# Mutating a nanobody against a PadR family regulator

The starting design is a 117-residue nanobody modelled against a PadR family transcriptional regulator from Halobacteria, whose sequence here may be a single domain. All structures and binding outcomes below come from computation, and none has been measured.

Target: MATFTGFQRDQLMVIAGLDNPSGQALKEDLEKEYDSEINHGRLYPNLDTLVYSGFVEKGTIDRRTNSHQITEEGRSALTDHLEWEQQYF

Starting nanobody: EVQLVESGGGLVQTGGSLRLSCTASGSISSFFSMGWYRQVPGTQYELVAGILSNGRTGYEDSVKGRFTISRDNAKNTLYLQMNSLKPEDTGMYYCAGLRFGSDNASWGQGTQVTVSS

A model of the two together, with the target as the first chain:
């Protein structure tokens, strides 16, 4: 199995570029890039998979809102993928 | 298309136990990531527990040590064992899964869990 799916890679990239984003903040940035809506039923199972894979760490913004931070393992996996992509430019 | 159906919910007193089951219309082994979610009316879905095909699990802090997620491919079923239940565990519990080749999760319709004080 690959390290992450394309959608999960995009989630991971946005999380790495934002300051501890909420799931909603992540969703909004992805929707701008995709120019289409992303429902919660697609967003959260993929995001949670990144958490259980060890690539994203959940935190708390307030009692009902979580924050998300890329881990060292997540950053390494993402960097490895970007290096692979550079072979083709 | 794979449908997920939850069962095992009900009314239980504080300190009690329930075991939730989630069965699939197709093979559960096609899911590389599965999880249990819950929703209290008027709130967002809350992840409860997740399990990867490689056996790695994760739990929300509020249920860690009390709940256990497991899957049995031979019975085509995902389980959530809930012990030491508290009133704050009350909600509609959903099974969800991600299949290879799809970003869209499959979701069940839910089973109600009510924990009385």
């Amino acid at each position: 199995m690959a390290t992450f799916t394309g959608f999960q890679r995009d989630q991971l990239m946005v999380i790495a570029g934002l300051d501890n984003p909420s799931g909603q903040a992540l969703k909004e940035d992805l929707e701008k890039e995709y120019d289409s809506e992303i429902n919660h039923g697609r967003l959260y199972p993929n995001l949670d998979t990144l958490v259980y894979s060890g690539f994203v760490e959940k935190g708390t913004i307030d009692r009902r809102t979580n924050s998300h931070q890329i881990t060292e393992e997540g950053r390494s996996a993402l960097t490895d993928h970007l290096e692979w992509e550079q072979q083709y430019f | 298309e794979v449908q997920l159906v939850e069962s095992g919910g009900g009314l239980v007193q504080t300190g009690g136990s329930l075991r939730l089951s989630c069965t699939a219309s197709g093979s559960i082994s096609s899911f590389f990531s599965m999880g249990w979610y819950r929703q209290v009316p008027g709130t967002q879905y809350e992840l409860v527990a997740g399990i990867l095909s490689n056996g790695r699990t994760g739990y929300e802090d509020s249920v860690k040590g009390r709940f256990t997620i497991s899957r049995d491919n031979a019975k085509n079923t995902l389980y959530l064992q809930m012990n030491s239940l508290k009133p704050e565990d009350t909600g509609m519990y959903y099974c969800a899964g991600l299949r290879f080749g799809s970003d869209n999760a499959s979701w069940g319709q839910g089973t109600q869990v009510t924990v009385s004080s």

Numbering runs sequentially along each chain and follows no antibody scheme.

The nanobody lies along a helical stretch of the target. In CDR3, Asp103 forms a salt bridge with target Arg42, while Leu98 and Ala105 rest on target Pro45. Ser33 in CDR1 meets target Thr49, and Leu52 and Arg56 in CDR2 reach target Tyr52 and Ser53. The framework also takes part: Trp107 covers target Gly41 and Pro45, Tyr37 and Leu47 meet target Asp48, and Glu60 pairs with target Lys58.

Each mutant is compared with the parent sequence, meaning the best design so far. Mutations always refer to the nanobody.

## 1. Ser102Asn

Ser102 sits in CDR3 and has no lasting contact with the target. With asparagine there, predicted binding is improved, and this mutant becomes the parent sequence.

Asn102 makes no steady contact either, and nearby Phe100 loses its packing against target Met1. The contacts do not explain the gain, though an effect on loop shape is possible.

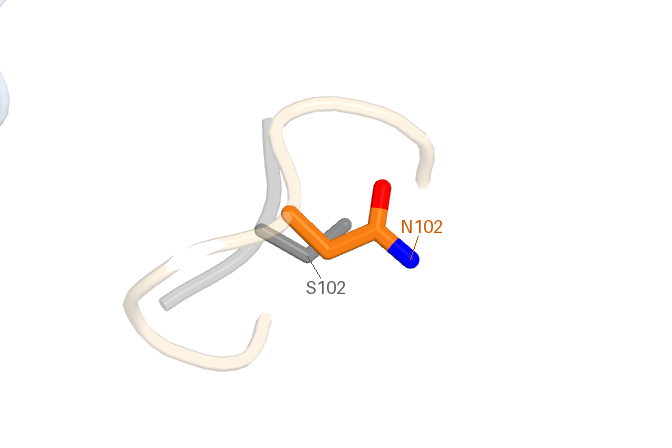
Ser102Asn, with the old side chain in gray and the new in orange; target residues, blue in the close-ups, are too distant to appear here. These views use one predicted model apiece and draw its polar contacts as dashes; the text counts only contacts that most of the models share.

## 2. Leu52Tyr and Phe100Val

Leu52 in CDR2 lies against target Tyr52 and Ser53, while Phe100 in CDR3 now has no regular partner. Predicted affinity falls sharply, so neither mutation is kept.

The mutant cannot be placed on the target with confidence. A tyrosine may be too bulky for the space leucine fills, but the Phe100 change could also be responsible.

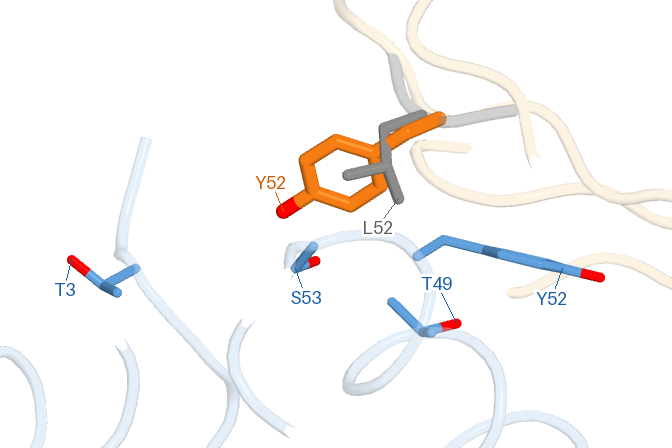
Leu52Tyr beside target Thr3, Thr49, Tyr52 and Ser53.

## 3. Asp103Thr

Asp103 in CDR3 packs against target Phe7 and Arg42, forms a salt bridge with that arginine, and hydrogen bonds through its backbone to target Asn46. The threonine mutant is a poorer predicted binder and is set aside.

Thr103 keeps the Phe7 contact and the backbone bond, but offers Arg42 only a neutral hydrogen bond. Losing the charge pair is the likely cost.

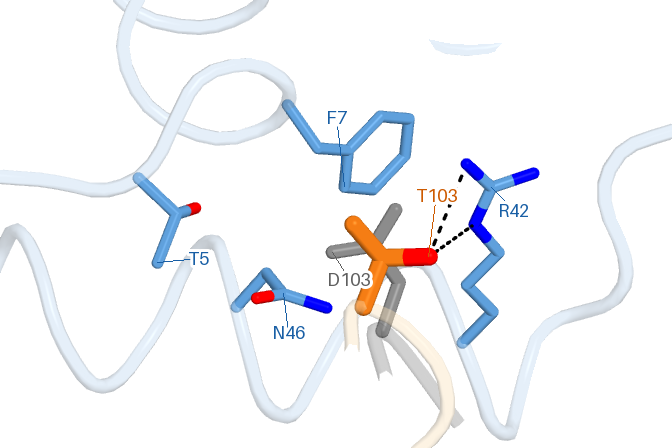
Asp103Thr with target Thr5, Phe7, Arg42 and Asn46.

## 4. Ser33Leu, Arg56His and Phe100Leu

Ser33 in CDR1 touches and hydrogen bonds to target Thr49. Arg56 in CDR2 bonds to the backbone of target Tyr52 and Ser53 and pairs with target Glu73, while Phe100 has no steady contact. Together the mutations are predicted to diminish binding greatly, and the parent sequence stands.

No reliable binding mode emerges. Leucine lacks serine's hydroxyl, and histidine lacks arginine's reach and dependable charge, so several explanations remain open.

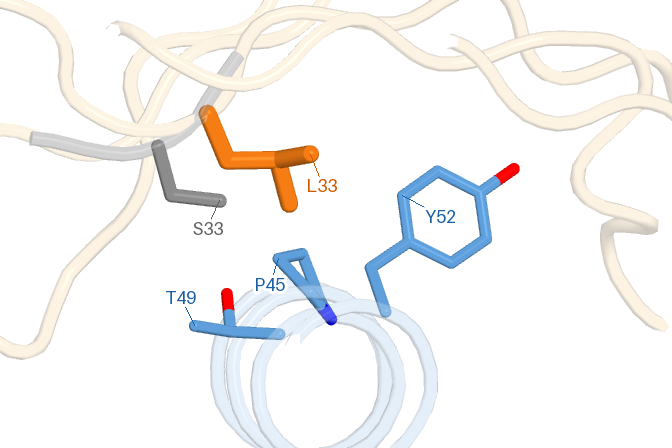
Ser33Leu near target Pro45, Thr49 and Tyr52.

## 5. Ser33Ile

Here Ser33, the hydrogen-bonding partner of target Thr49, changes alone. Isoleucine is computed to be highly unfavorable and is discarded.

The model no longer settles on a complex. A branched hydrocarbon side chain probably crowds the target helix while leaving the threonine without its polar partner.

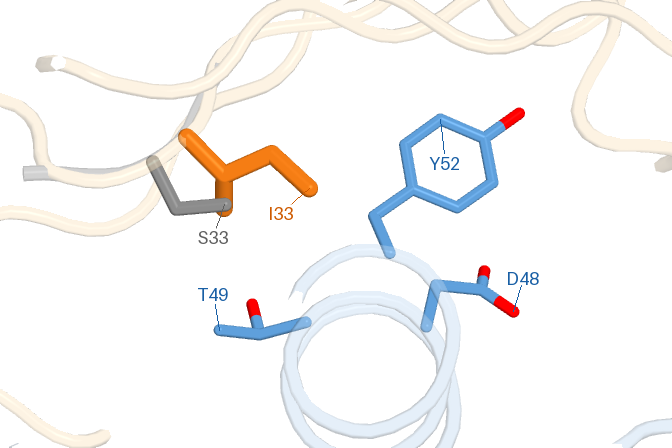
Ser33Ile with target Asp48, Thr49 and Tyr52.

## 6. Gly58Val

Gly58 in CDR2 only grazes target Tyr52. Valine reduces predicted binding, so the glycine stays.

Val58 does pack against the tyrosine, but nanobody Phe32 loses contact with target Thr5, and Arg56 stops packing against target Ser53. The added bulk may shift the nanobody, showing how a new contact can come at a price elsewhere.

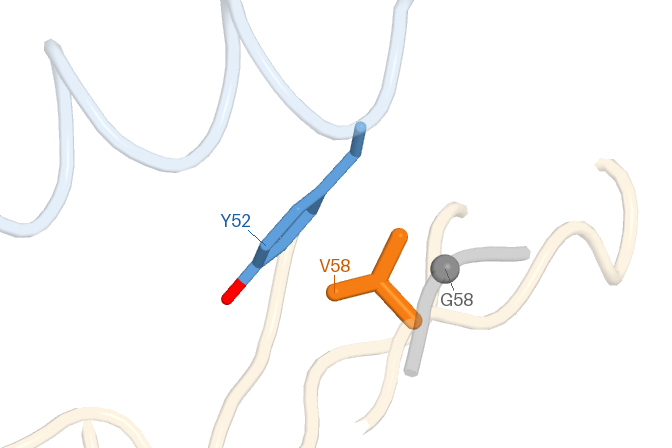
Gly58Val next to target Tyr52.

## 7. Phe32Thr, Leu98Gln and Asp103Met

Phe32 in CDR1 rests on target Thr5. In CDR3, Leu98 covers target Pro45 and Asn46, and Asp103 pairs with target Arg42. This mutant is a far poorer predicted binder and goes no further.

Its position on the target is uncertain. Methionine cannot form the salt bridge and glutamine puts a polar group against proline's nonpolar ring, but the individual effects cannot be separated.

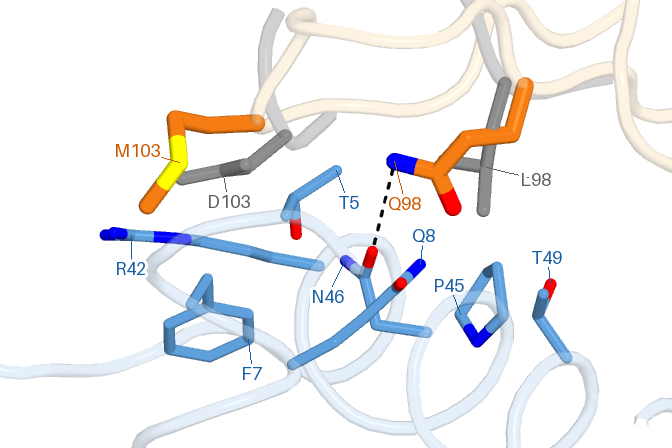
Asp103Met and Leu98Gln among target residues including Phe7, Arg42, Pro45 and Asn46.

## 8. Ser33Asp

Ser33, hydrogen bonded to target Thr49, now becomes an acidic residue. Predicted affinity drops steeply, and serine is retained.

Again there is no trustworthy pose. Aspartate can accept hydrogen bonds, but burying its charge is probably costly. Alongside the isoleucine result, this suggests a snug site suited to a small, neutral, polar side chain.

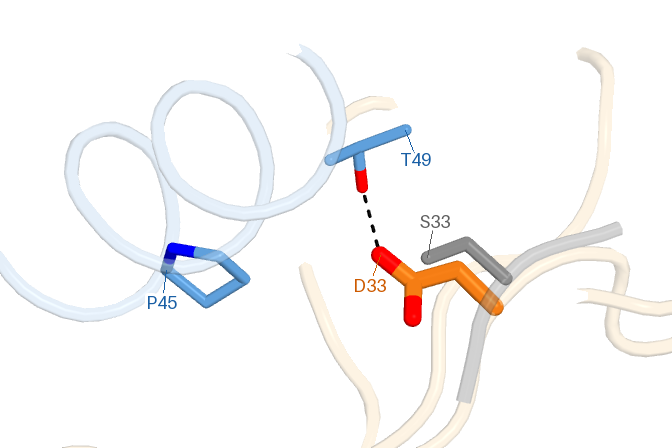
Ser33Asp near target Pro45 and Thr49.

## 9. Gly50Ile, Arg99Gln and Asn104Gln

Gly50 in CDR2 hardly reaches target Tyr52. In CDR3, Arg99 has no stable contact, and Asn104 brushes target Asn39 and Arg42. Predicted binding is greatly improved, and all three mutations enter the parent sequence.

Ile50 packs against target Asp48 and Tyr52, apparently filling space that glycine leaves empty. Gln104 hydrogen bonds to target Asn39 and the backbone of Gly41, and nanobody Ala105 and Trp107 also gain bonds to that glycine. Gln99 stays out of contact. Better packing and added hydrogen bonds are both plausible causes, and this mutant cannot apportion the credit.

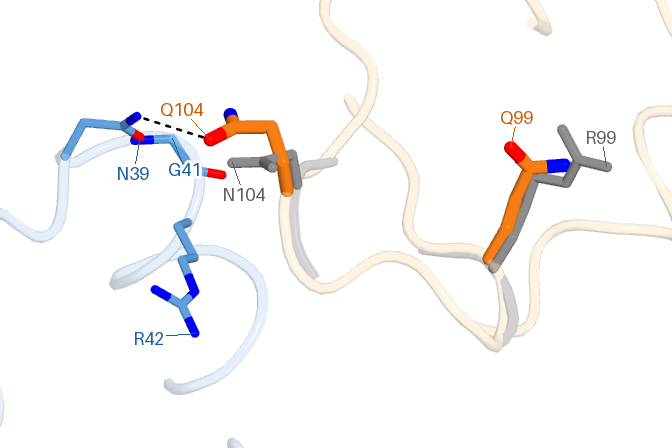
Asn104Gln and Arg99Gln with target Asn39, Gly41 and Arg42.

## 10. Arg56Gln, Gly58Asp and Leu98Phe

Arg56 bonds to the backbone of target Tyr52 and Ser53, Gly58 skims that tyrosine, and Leu98 sits on target Pro45 and Asn46. The combination is computed to be strongly unfavorable and is dropped.

The model finds no convincing placement. A shorter side chain at 56, a new charge at 58 or a rigid ring at 98 could each disturb the fit.

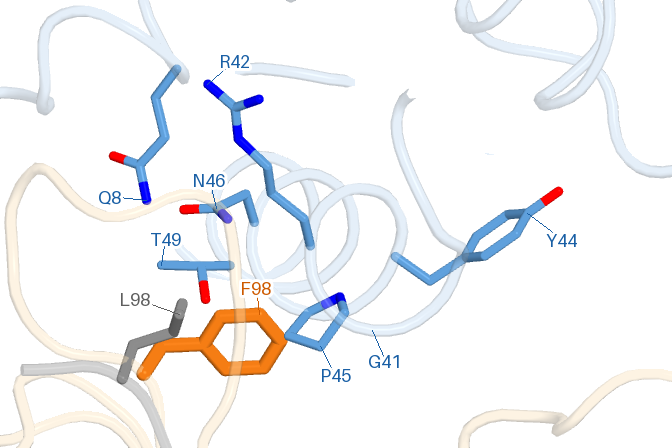
Leu98Phe, with the mutant laid onto the parent's pose, near target residues including Arg42, Pro45, Asn46 and Thr49.

## 11. Leu98Tyr

Leu98, lying over target Pro45 and Asn46, is now mutated by itself. Tyrosine is predicted to diminish binding severely, so leucine remains.

The complex cannot be modelled confidently. Leucine's compact, nonpolar shape probably fits this part of the helix more closely than a long aromatic side chain can.

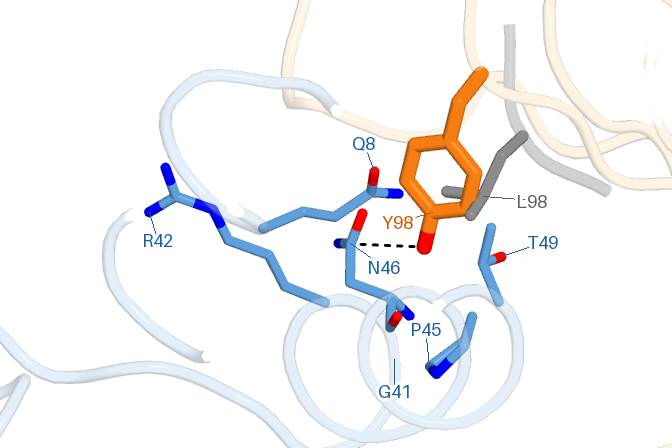
Leu98Tyr among target residues including Gln8, Pro45, Asn46 and Thr49.

## 12. Ile50Gly, Asn102Ser and Gln104Val

Ile50 packs against target Asp48 and Tyr52, Asn102 has no steady partner, and Gln104 bonds to target Asn39 and Gly41. Predicted binding is much reduced, and the parent sequence is kept.

No dependable pose is found. The mutant undoes two earlier mutations and removes the amide at 104, so lost packing, lost hydrogen bonds and loop shape may all contribute.

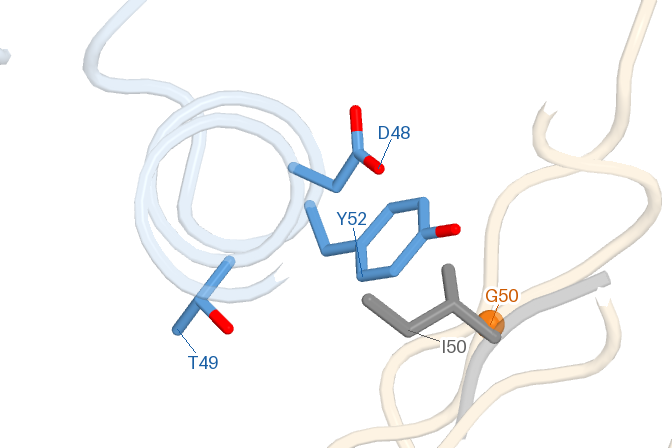
Ile50Gly beside target Asp48, Thr49 and Tyr52.

## 13. Phe32Gln and Tyr59Ser

In the current parent, Phe32 only brushes target Thr5, Gln8 and Thr49, and Tyr59 in CDR2 scarcely meets target Tyr52. Predicted affinity rises, and this mutant becomes the new parent sequence.

Gln32 hydrogen bonds to target Gln8 and packs against Thr49, while Ser59 remains peripheral. Nanobody Glu60 regains its salt bridge with target Lys58, although Gln104 loses its hydrogen bonds. A flexible amide plausibly suits the polar surroundings of position 32 better than a phenyl ring, but neither mutation is tested alone.

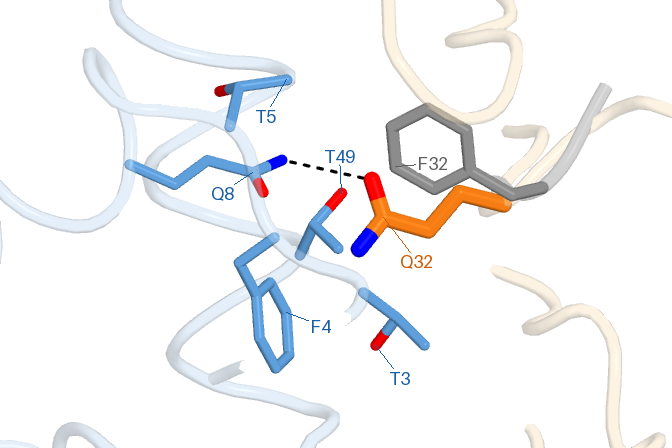
Phe32Gln with target Thr3, Phe4, Thr5, Gln8 and Thr49.

## 14. Leu98Tyr, Gly101Gln and Gln104Glu

All three sites lie in CDR3. Leu98 covers target Pro45 and Asn46, while Gly101 and Gln104 lightly touch target Thr5 and Arg42, respectively. The mutant is a much poorer predicted binder and is not carried forward.

Tyr98 keeps the packing and adds a hydrogen bond to Asn46, Glu104 packs against Arg42, and Gln101 finds no partner. These contacts do not explain the loss, though it agrees with the earlier result for Tyr98 alone.

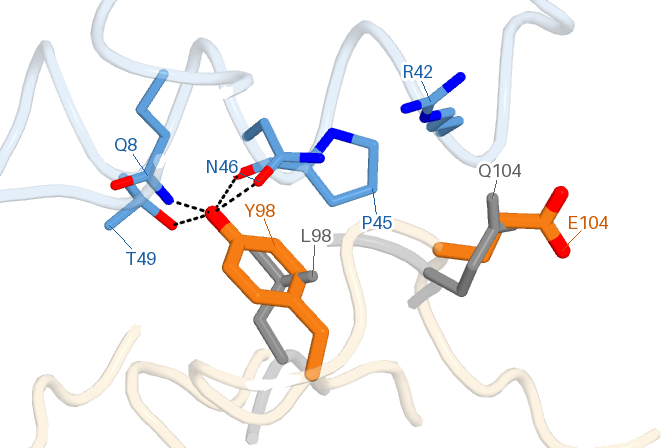
Leu98Tyr and Gln104Glu with target Gln8, Arg42, Pro45, Asn46 and Thr49.

## 15. Ile50Leu

Ile50, packed against target Asp48 and Tyr52, is exchanged for its isomer. Predicted affinity falls, and isoleucine stays.

Leu50 touches the same residues. Nanobody Ser59 and Glu60 gain hydrogen bonds to target Tyr52, but Tyr37 loses its packing against target Pro45. Since the two side chains are alike in size and chemistry, the position of the branch probably matters to the fit.

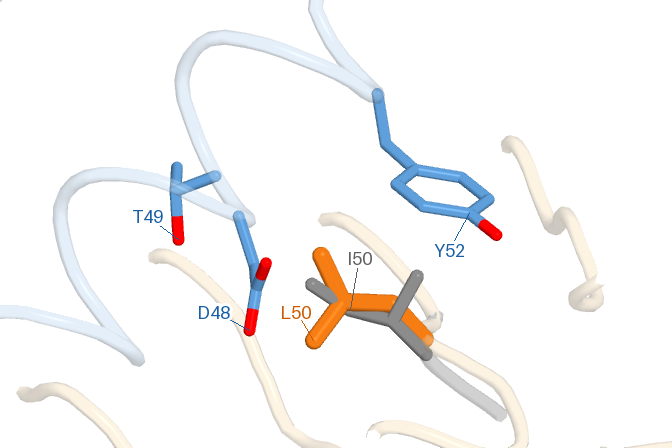
Ile50Leu against target Asp48, Thr49 and Tyr52.

## 16. Gln32Phe, Ile50Gly and Gln104Ile

Gln32 engages target Gln8 and Thr49, Ile50 rests on target Asp48 and Tyr52, and Gln104 grazes target Arg42. These mutations are computed to be very unfavorable, and none is adopted.

Phe32 makes only glancing contacts, Gly50 trades side-chain packing for a backbone hydrogen bond to Tyr52, and Ile104 leans on Arg42. The new contacts apparently cannot make up for what is lost at 32 and 50.

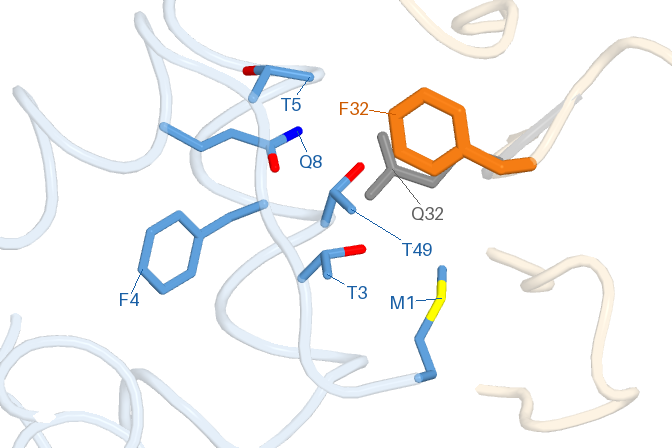
Gln32Phe near target residues including Thr5, Gln8 and Thr49.

## 17. Gln32Gly, Gly58Asn and Gly101Leu

Gln32 hydrogen bonds to target Gln8, while Gly58 and Gly101 just reach target Tyr52 and Thr5, respectively. Predicted binding is reduced by a wide margin, leaving the parent sequence in place.

Gly32 and Leu101 make no lasting contact. Asn58 packs against Tyr52, but nanobody Arg56 loses its bond to that residue's backbone, and Glu60 loses its salt bridge. As with valine, a side chain at 58 may displace its neighbors, though the missing glutamine could matter as much.

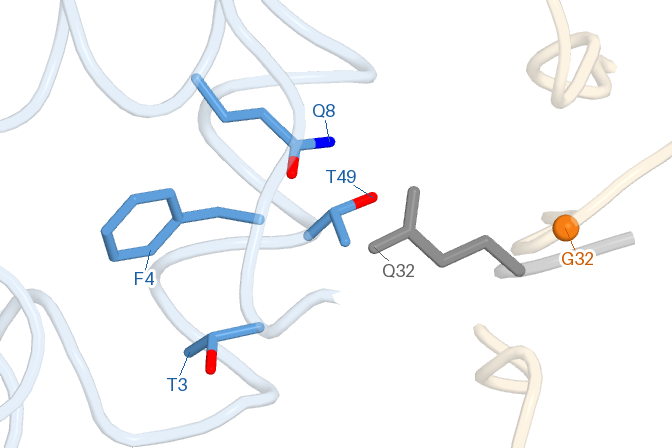
Gln32Gly with target Thr3, Phe4, Gln8 and Thr49.

## 18. Ile50Leu and Gln104Asn

Ile50 contacts target Asp48 and Tyr52, and Gln104 has only a slight contact with target Arg42. The pair is predicted to diminish binding and is not kept.

Leu50 packs against the same residues, and Asn104 stays marginal. The result resembles Ile50Leu alone, so the leucine is the likelier cause.

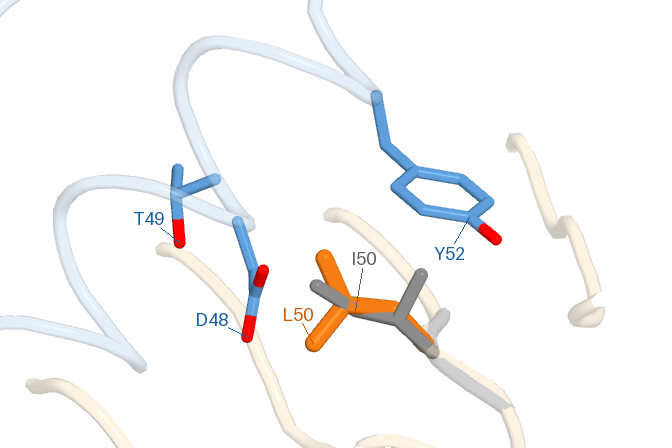
Ile50Leu with target Asp48, Thr49 and Tyr52.

## What the target wants from a binder

The best design is mutant 13, a far better predicted binder than the start, with a confidently modelled interface. It carries Phe32Gln, Gly50Ile, Tyr59Ser, Arg99Gln, Ser102Asn and Asn104Gln.

Final nanobody: EVQLVESGGGLVQTGGSLRLSCTASGSISSFQSMGWYRQVPGTQYELVAIILSNGRTGSEDSVKGRFTISRDNAKNTLYLQMNSLKPEDTGMYYCAGLQFGNDQASWGQGTQVTVSS

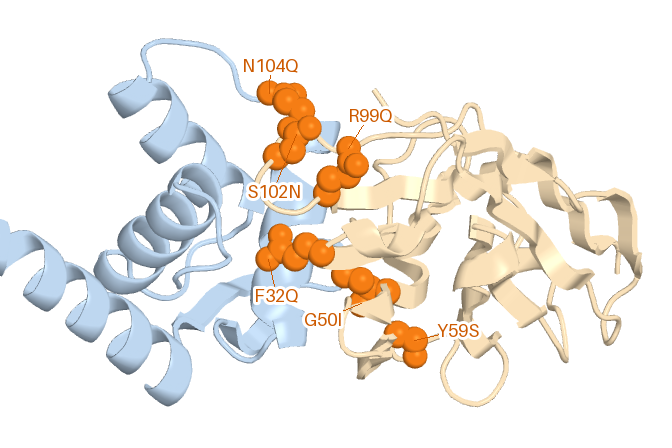
The final complex, with the target in pale blue, the nanobody in pale orange and side chains that differ from the start as orange spheres.

The predictions favor close, shape-matched packing along the target helix from Gly41 to Ser53. On the nanobody, that means leucine at 98 over target Pro45 and Asn46, and isoleucine at 50 against target Asp48 and Tyr52. Nanobody Tyr37, Leu47, Ala105 and Trp107 complete this surface, although they are never varied.

Among polar contacts, the predictions favor a small neutral serine at 33 for target Thr49 and a negative charge at 103 for target Arg42. Glutamine at 32, facing target Gln8, also looks suitable, though it is only tested alongside other mutations. Nanobody Arg56 and Glu60 hold the far end through the target's Tyr52 backbone and Lys58. Asparagine at 102 is favored without any evident contact.

The predictions argue against bulk or charge at 33, aromatic rings at 98, removing the charge at 103, and replacing Ile50 or Gly58. Extra contacts alone are a poor guide, since several mutants gain them while their predicted affinity falls.